Biochemist: The target is a two-component system response regulator from an Alphaproteobacteria bacterium.

Target sequence: MSKSVLIVEDNALVIEMYRSALRTLDVDVFEARNGQDALTLAAKHQPDLVLMDILLPGDSGYDVLKQMRASPGGGHPVVLAVTTAATKADAAKVANAGFNGLIPKPINIQNFIETVRRNLAG

Starting minibinder: SKEYEKEIRKKLRKKAVLLFFNTAYDKGVAELYTDNELSEKFEEMFGKSSNIEEFSKELEKFIKEQQ

Structure prediction before any mutation:
């Protein structure tokens, strides 16, 4: 049926931006504003794709990913890091941590939509 | 009615959010602010605007002030 996306982001306006951008895609969207909610919603809804802000207040996106991957029965979502990382070395660090890719900040909204579509297709 | 006006405002907000981020990112202005500061700027401009044309004018003014 329809694919699902979990957004892990603490800023409400940025979440609104992501929801509005994803409106053109036929996807269910869930939101978490901290690592604990992200783990809870990922276990509950088993999203196909997770958009993970690496820098969350009080949480590390790296730690959240590690815990998410350690959850048996939680599936294996595609997890994209949302990050200010700009270099090839930064991208390698993100991949080495187990992220399936990254979306650089500042976000290009058209590139964001294309990246999400691509990662939901396969 | 209040409910009808809320729905119109909600639809306007969705359009304004996308316009704000598309423009701020494209013009390199988003790099100058934290997400919280961007949120404050958006709310200030949106609060002054009754339609997308007014919001666009506020946004254009904001972008110009950064250059």
């Amino acid at each position: 049926m329809s694919k699902s996306v979990l957004i892990v982001e603490d800023n409400a306006l940025v979440i609104e931006m992501y929801r509005s951008a994803l409106r053109t895609l036929d996807v269910d969207v869930f939101e978490a504003r901290n690592g604990q909610d992200a783990l809870t919603l990922a276990a509950k809804h088993q999203p196909d794709l997770v958009l993970m802000d690496i820098l969350l207040p009080g949480d590390s996106g790296y730690d959240v990913l590690k815990q998410m991957r350690a959850s048996p029965g939680g599936g294996h979502p595609v997890v994209l890091a949302v990050t200010t990382a700009a270099t090839k070395a930064d991208a390698a660090k993100v991949a080495n941590a187990g992220f399936n890719g990254l979306i650089p900040k500042p976000i290009n909204i058209q590139n964001f939509i294309e990246t999400v579509r691509r990662n939901l297709a396969g | 009615s209040k409910e009808y006006e809320k729905e119109i405002r909600k639809k306007l907000r969705k359009k304004a959010v996308l316009l704000f981020f598309n423009t701020a990112y494209d013009k390199g202005v988003a790099e100058l602010y934290t997400d919280n500061e961007l949120s404050e700027k958006f709310e200030e401009m949106f609060g002054k605007s009754s339609n997308i044309e007014e919001f666009s004018k506020e946004l254009e003014k904001f972008i110009k002030e950064q250059q």

Structural biologist: All structures and binding effects here come from computation, not measurement.

Biochemist: In the binder's first helix, L18 rests against target S20 and A21, and F21 against target L13 and M17. What does L18V/F21L do?

Structural biologist: It is predicted to be neutral, so the starting design remains the current lead. The binder shifts: V18 meets target M17 and I109, while L21 keeps the old partners and adds V14. Other contacts come and go, so repacking may compensate for the smaller side chains.

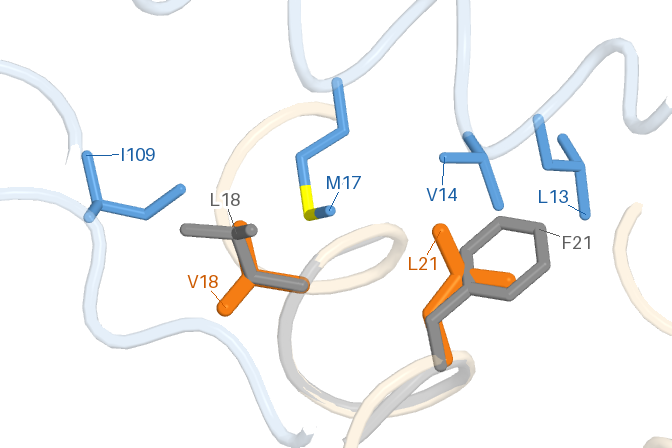
L18V/F21L near target L13, V14, M17 and I109, with the old binder laid onto the new pose, old side chains gray, new ones orange and target residues blue. These views use one predicted model apiece and draw its polar contacts as dashes; a bond that most other predictions lack is treated as absent in the text.

Biochemist: Binder N22 lies against target I109. What about N22M?

Structural biologist: Predicted affinity is about the same, and the substitution is dropped. Methionine also touches I109, apparently doing no more there than asparagine despite being hydrophobic.

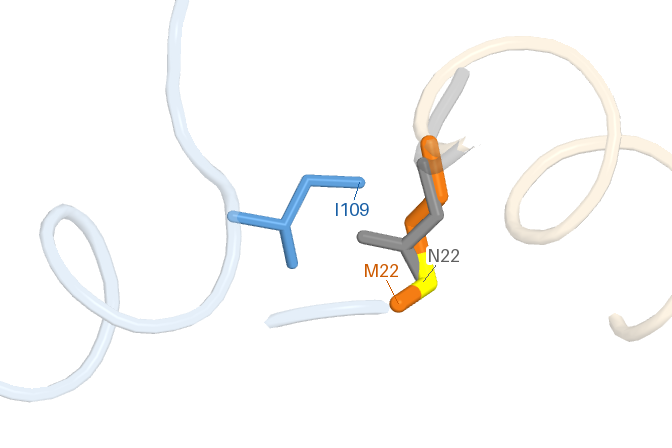
N22M beside target I109.

Biochemist: N22H/Y25A/S39V changes that position too. Binder Y25 covers target M17, P106 and I107, while S39, in the second helix, hydrogen-bonds to target N11 and touches L13.

Structural biologist: This variant ranks worse and has no reliable pose. Losing the broad aromatic ring or the serine hydroxyl could explain it, but neither can be separated from the histidine's effect.

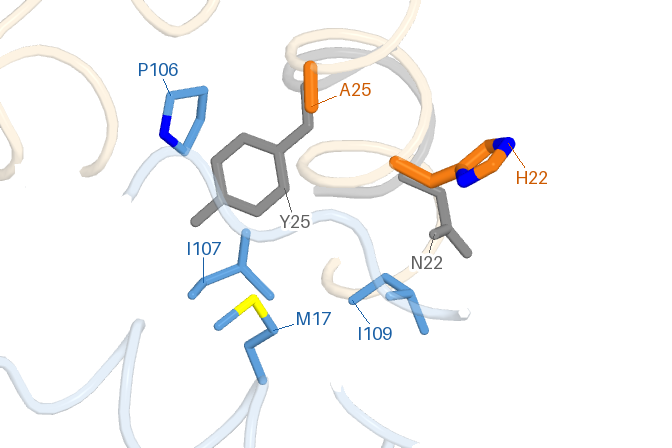
Y25A and N22H with target M17, P106, I107 and I109.

Biochemist: Binder R13 forms a salt bridge with target E16, K14 sits near the similarly charged target R23, and L18 contacts target S20 and A21. How does R13H/K14I/L18Y fare?

Structural biologist: It is predicted to be deleterious, with the binder's placement uncertain. Histidine, shorter and mostly uncharged, would struggle to keep the bridge, and tyrosine may be too bulky, though the cause is unresolved.

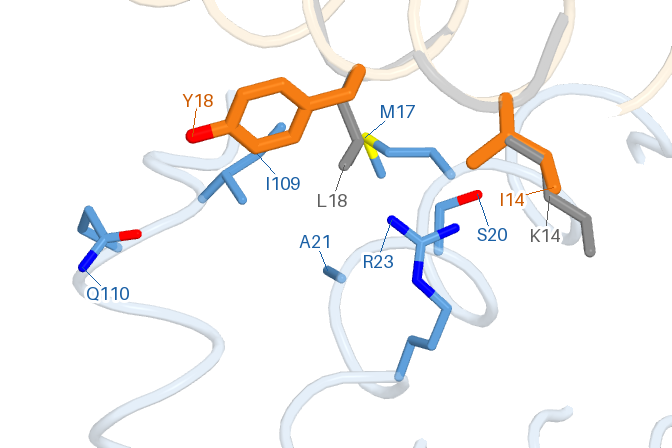
L18Y and K14I, laid onto the earlier pose, with target M17, S20, A21, R23, I109 and Q110.

Biochemist: R13I/D35V replaces the arginine and a second-helix aspartate. That D35 touches target N11 and V14 and pairs with K105, but lies near the target's acidic E9 and D53.

Structural biologist: Predicted affinity is lower, and no convincing complex emerges. Both residues lose their ability to form salt bridges, which may outweigh any relief from repulsion.

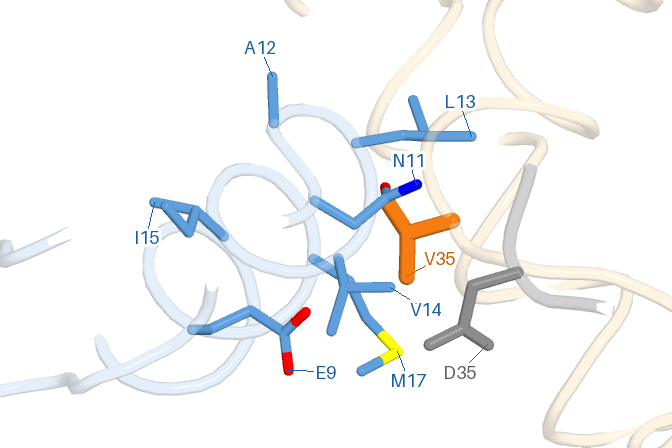
D35V, laid onto the earlier pose, with target E9, N11, A12, L13, V14, I15 and M17.

Biochemist: And N22L/D35T, at the binder positions facing target I109 and K105?

Structural biologist: That ranks worse, again without a trustworthy pose. Threonine, like valine, cannot supply a charge for target K105. This suggests the aspartate matters, although neither replacement appears alone.

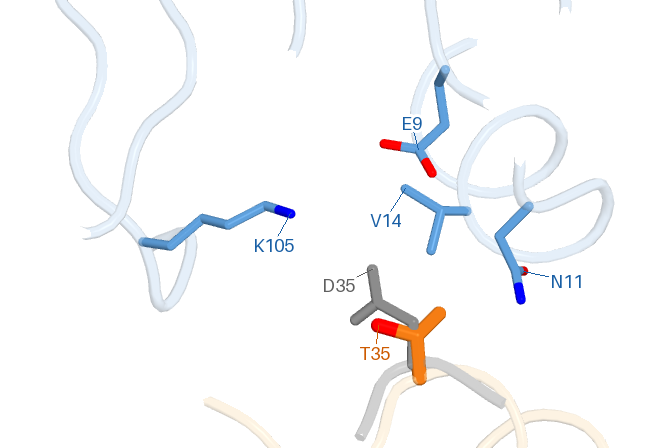
D35T with target E9, N11, V14 and K105.

Biochemist: Next door, binder N36 hydrogen-bonds to target N11. What happens with N36D?

Structural biologist: The modelled interaction gets stronger, and this becomes the current lead. D36 keeps the bond to N11. A carboxylate may accept a hydrogen bond from that amide more strongly, with almost no change in size.

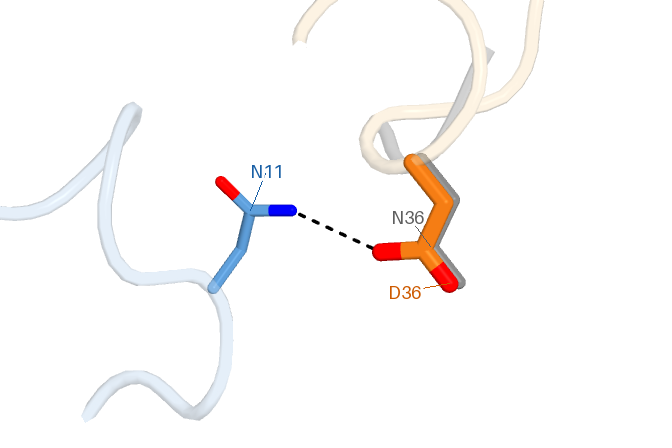
N36D beside target N11.

Biochemist: Now K14S/Q66N. Binder K14 lies against target R23, positive beside positive, and Q66, in the third helix, has no lasting target contact.

Structural biologist: The pair is predicted to be beneficial, and both are carried forward. S14 hydrogen-bonds to target S20 and R23, while N66 stays off the interface. Trading repulsion for hydrogen bonds is the plausible explanation, though the serine is not isolated.

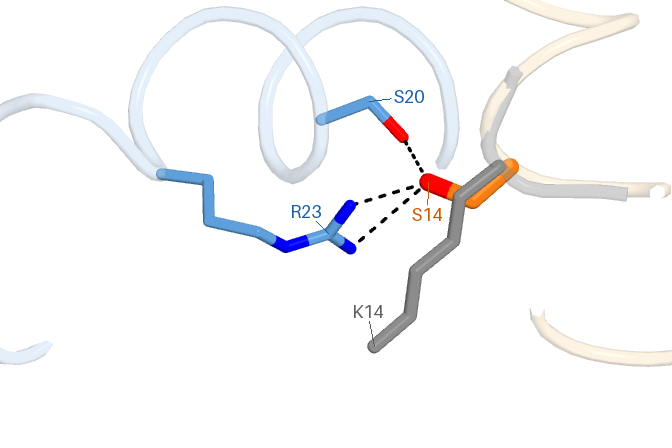
K14S with target S20 and R23.

Biochemist: Binder S39 bonds to target N11 and nestles against L13. What does S39K give?

Structural biologist: Much lower predicted affinity, and no dependable pose. A long, charged lysine probably cannot fit where a small hydroxyl reaches N11. The earlier variant containing valine here also fits a need for something small and polar.

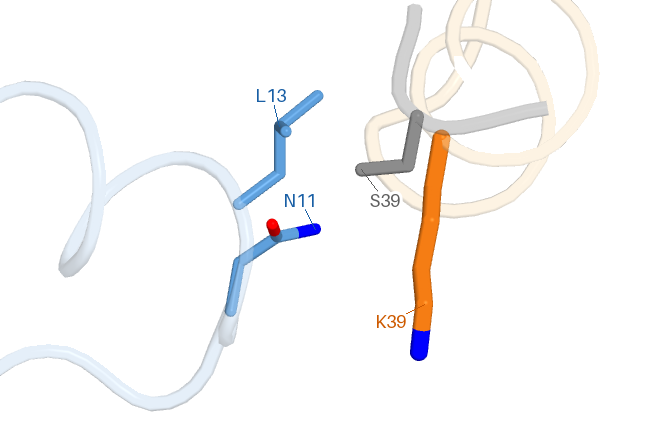
S39K with target N11 and L13.

Biochemist: In the current lead, F21 contacts target L13, V14 and M17, and F42, in the second helix, also meets L13. How about F21I/F42Y?

Structural biologist: It ranks far worse, leaving the binding mode unclear. Leucine at 21 was tolerated alongside L18V, so lost aromaticity alone is an unlikely explanation. Isoleucine's branching near the backbone may fit poorly, or tyrosine's hydroxyl may disturb the hydrophobic packing.

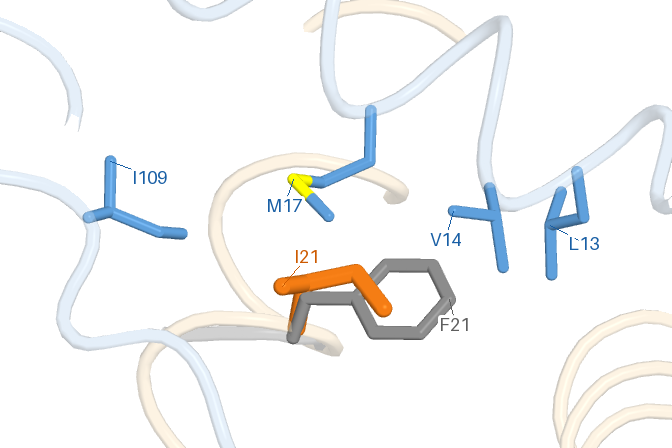
F21I, laid onto the earlier pose, with target L13, V14, M17 and I109.

Biochemist: S50 sits in a binder loop without a persistent target contact. What about S50E?

Structural biologist: It is predicted to be neutral and is not kept. The glutamate finds no steady partner either, so its charge probably matters little there.

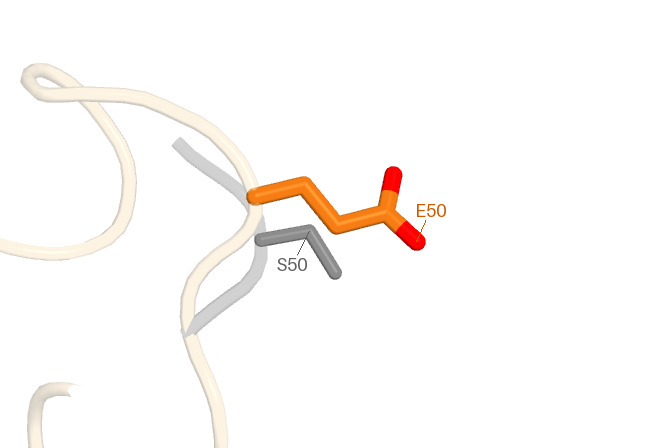
S50E, with no target residue close enough to draw.

Biochemist: R13K/D36N alters the binder's bridge to target E16 and its hydrogen bond to target N11. What results?

Structural biologist: The modelled interaction gets weaker, so R13 and D36 stay. N36 still bonds to N11, but K13 has no stable contact, and binder F21 loses target V14. Lysine may lack arginine's reach, yet the variant also undoes a favorable substitution, so lysine's share is unknown.

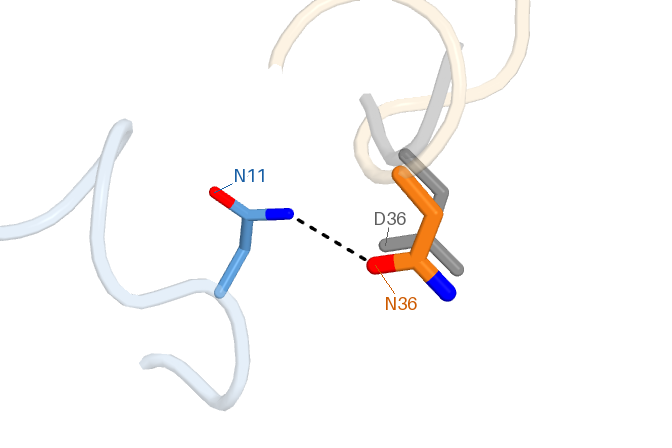
D36N beside target N11.

Biochemist: K2E/D26E changes first-helix residues that have no regular contact with the target. Any effect?

Structural biologist: Predicted affinity is higher, and both join the current lead. Neither glutamate engages the target, so contacts do not explain the gain. Glutamate suits a helix's start and is more helix-friendly than aspartate, but that is conjecture.

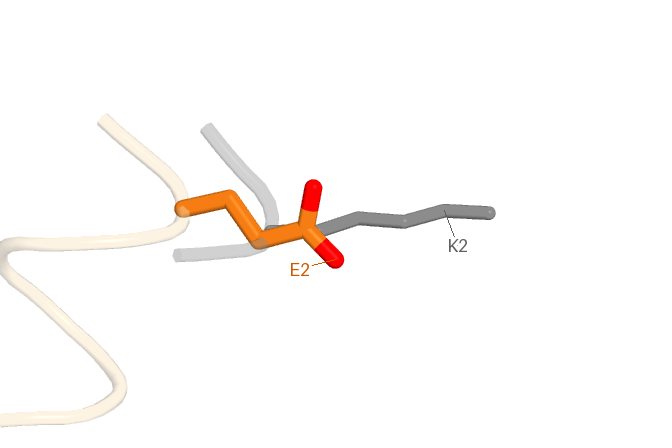
K2E, with no target residue near enough to show.

Biochemist: What about F21R/D36Y? Binder F21 sits on target L13, V14 and M17, and D36 bonds to target N11.

Structural biologist: It is predicted to be strongly deleterious, with no credible pose. Arginine would bring charge into a hydrophobic patch, and tyrosine would put a large ring at a compact polar contact. Either could be responsible.

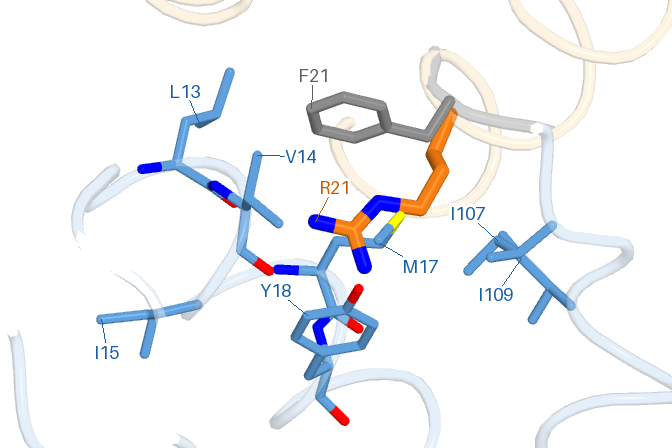
F21R, laid onto the earlier pose, with target L13, V14, I15, M17, Y18, I107 and I109.

Biochemist: Take A24L/E31G/M45L, in the binder's first helix, the following loop and the second helix. None of these residues steadily touches the target in the current lead.

Structural biologist: The variant ranks better, and all three are retained. G31 just grazes target P106, and the leucines have no steady target contact. Binder A30 now meets P106, and Y25 gains target N108 while losing M17; binder V17 loses target E16. A more flexible loop or altered internal packing may reseat the binder, but no single substitution can be credited.

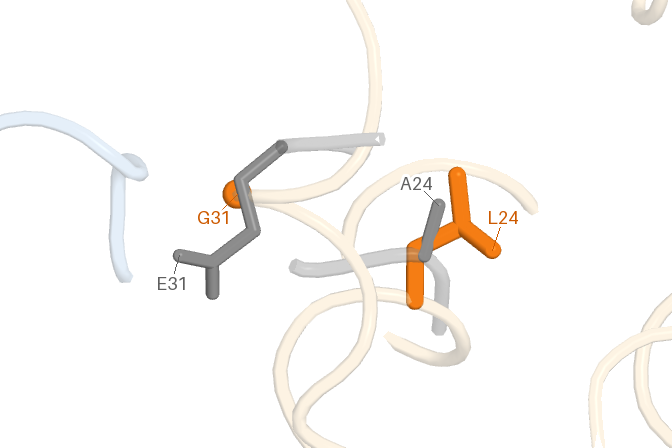
E31G and A24L, with no target residue close enough to draw.

Biochemist: Binder V17, in the first helix, rests on target M17. What does V17Y do?

Structural biologist: The modelled interaction gets much weaker, and the pose becomes uncertain. Tyrosine probably overfills the space that valine occupies between the helices, so V17 stays.

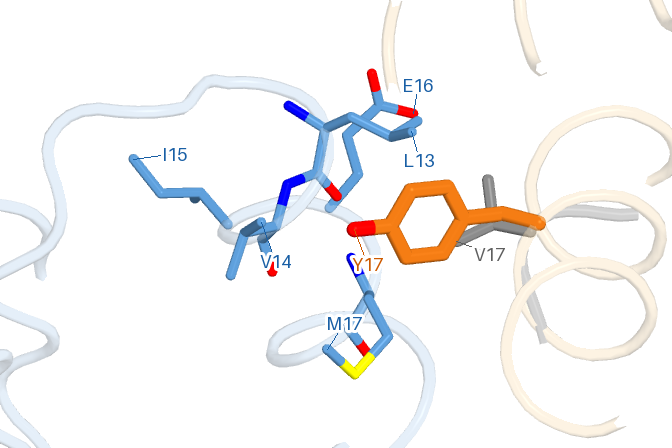
V17Y, laid onto the earlier pose, with target L13, V14, I15, E16 and M17.

Biochemist: Which design comes out best overall?

Structural biologist: The one carrying K2E/K14S/A24L/D26E/E31G/N36D/M45L/Q66N. It ranks far better than the start, with a confidently predicted interface.

Final sequence: SEEYEKEIRKKLRSKAVLLFFNTLYEKGVAGLYTDDELSEKFEELFGKSSNIEEFSKELEKFIKENQ

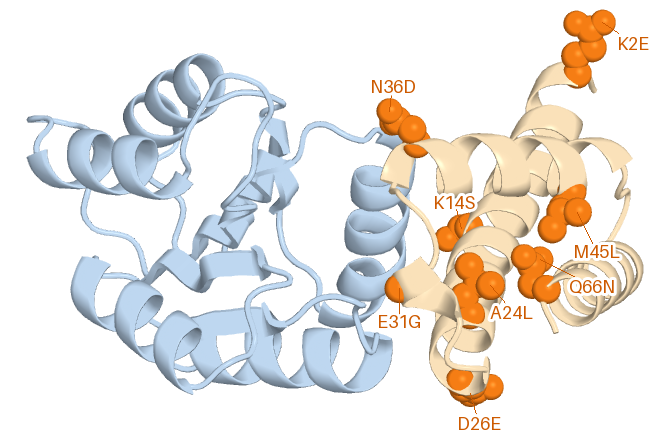
The final complex, with the target pale blue, the binder pale orange and side chains that differ from the start as orange spheres.

Biochemist: So what does this target want from a binder?

Structural biologist: The predictions favor a well-fitted hydrophobic center. Binder V17, F21 and F42 cover target L13 and M17, L18 meets target S20, A21 and I109, and Y25 and A30 lie along the target's P106 loop. Position 17 seems to need a compact side chain and 21 a hydrophobic one of suitable shape, while 22 accepts asparagine or methionine.

Around that center, they favor aspartate at binder 36 and serine at 39 for target N11, arginine at 13 for target E16, aspartate at 35 for target K105, and serine at 14 for target S20. The clearest things to avoid are a bulky ring at 17 and a long, charged side chain at 39. Evidence from combined substitutions also argues, less firmly, against charge at 21, a positive residue facing target R23, and giving up the salt bridges.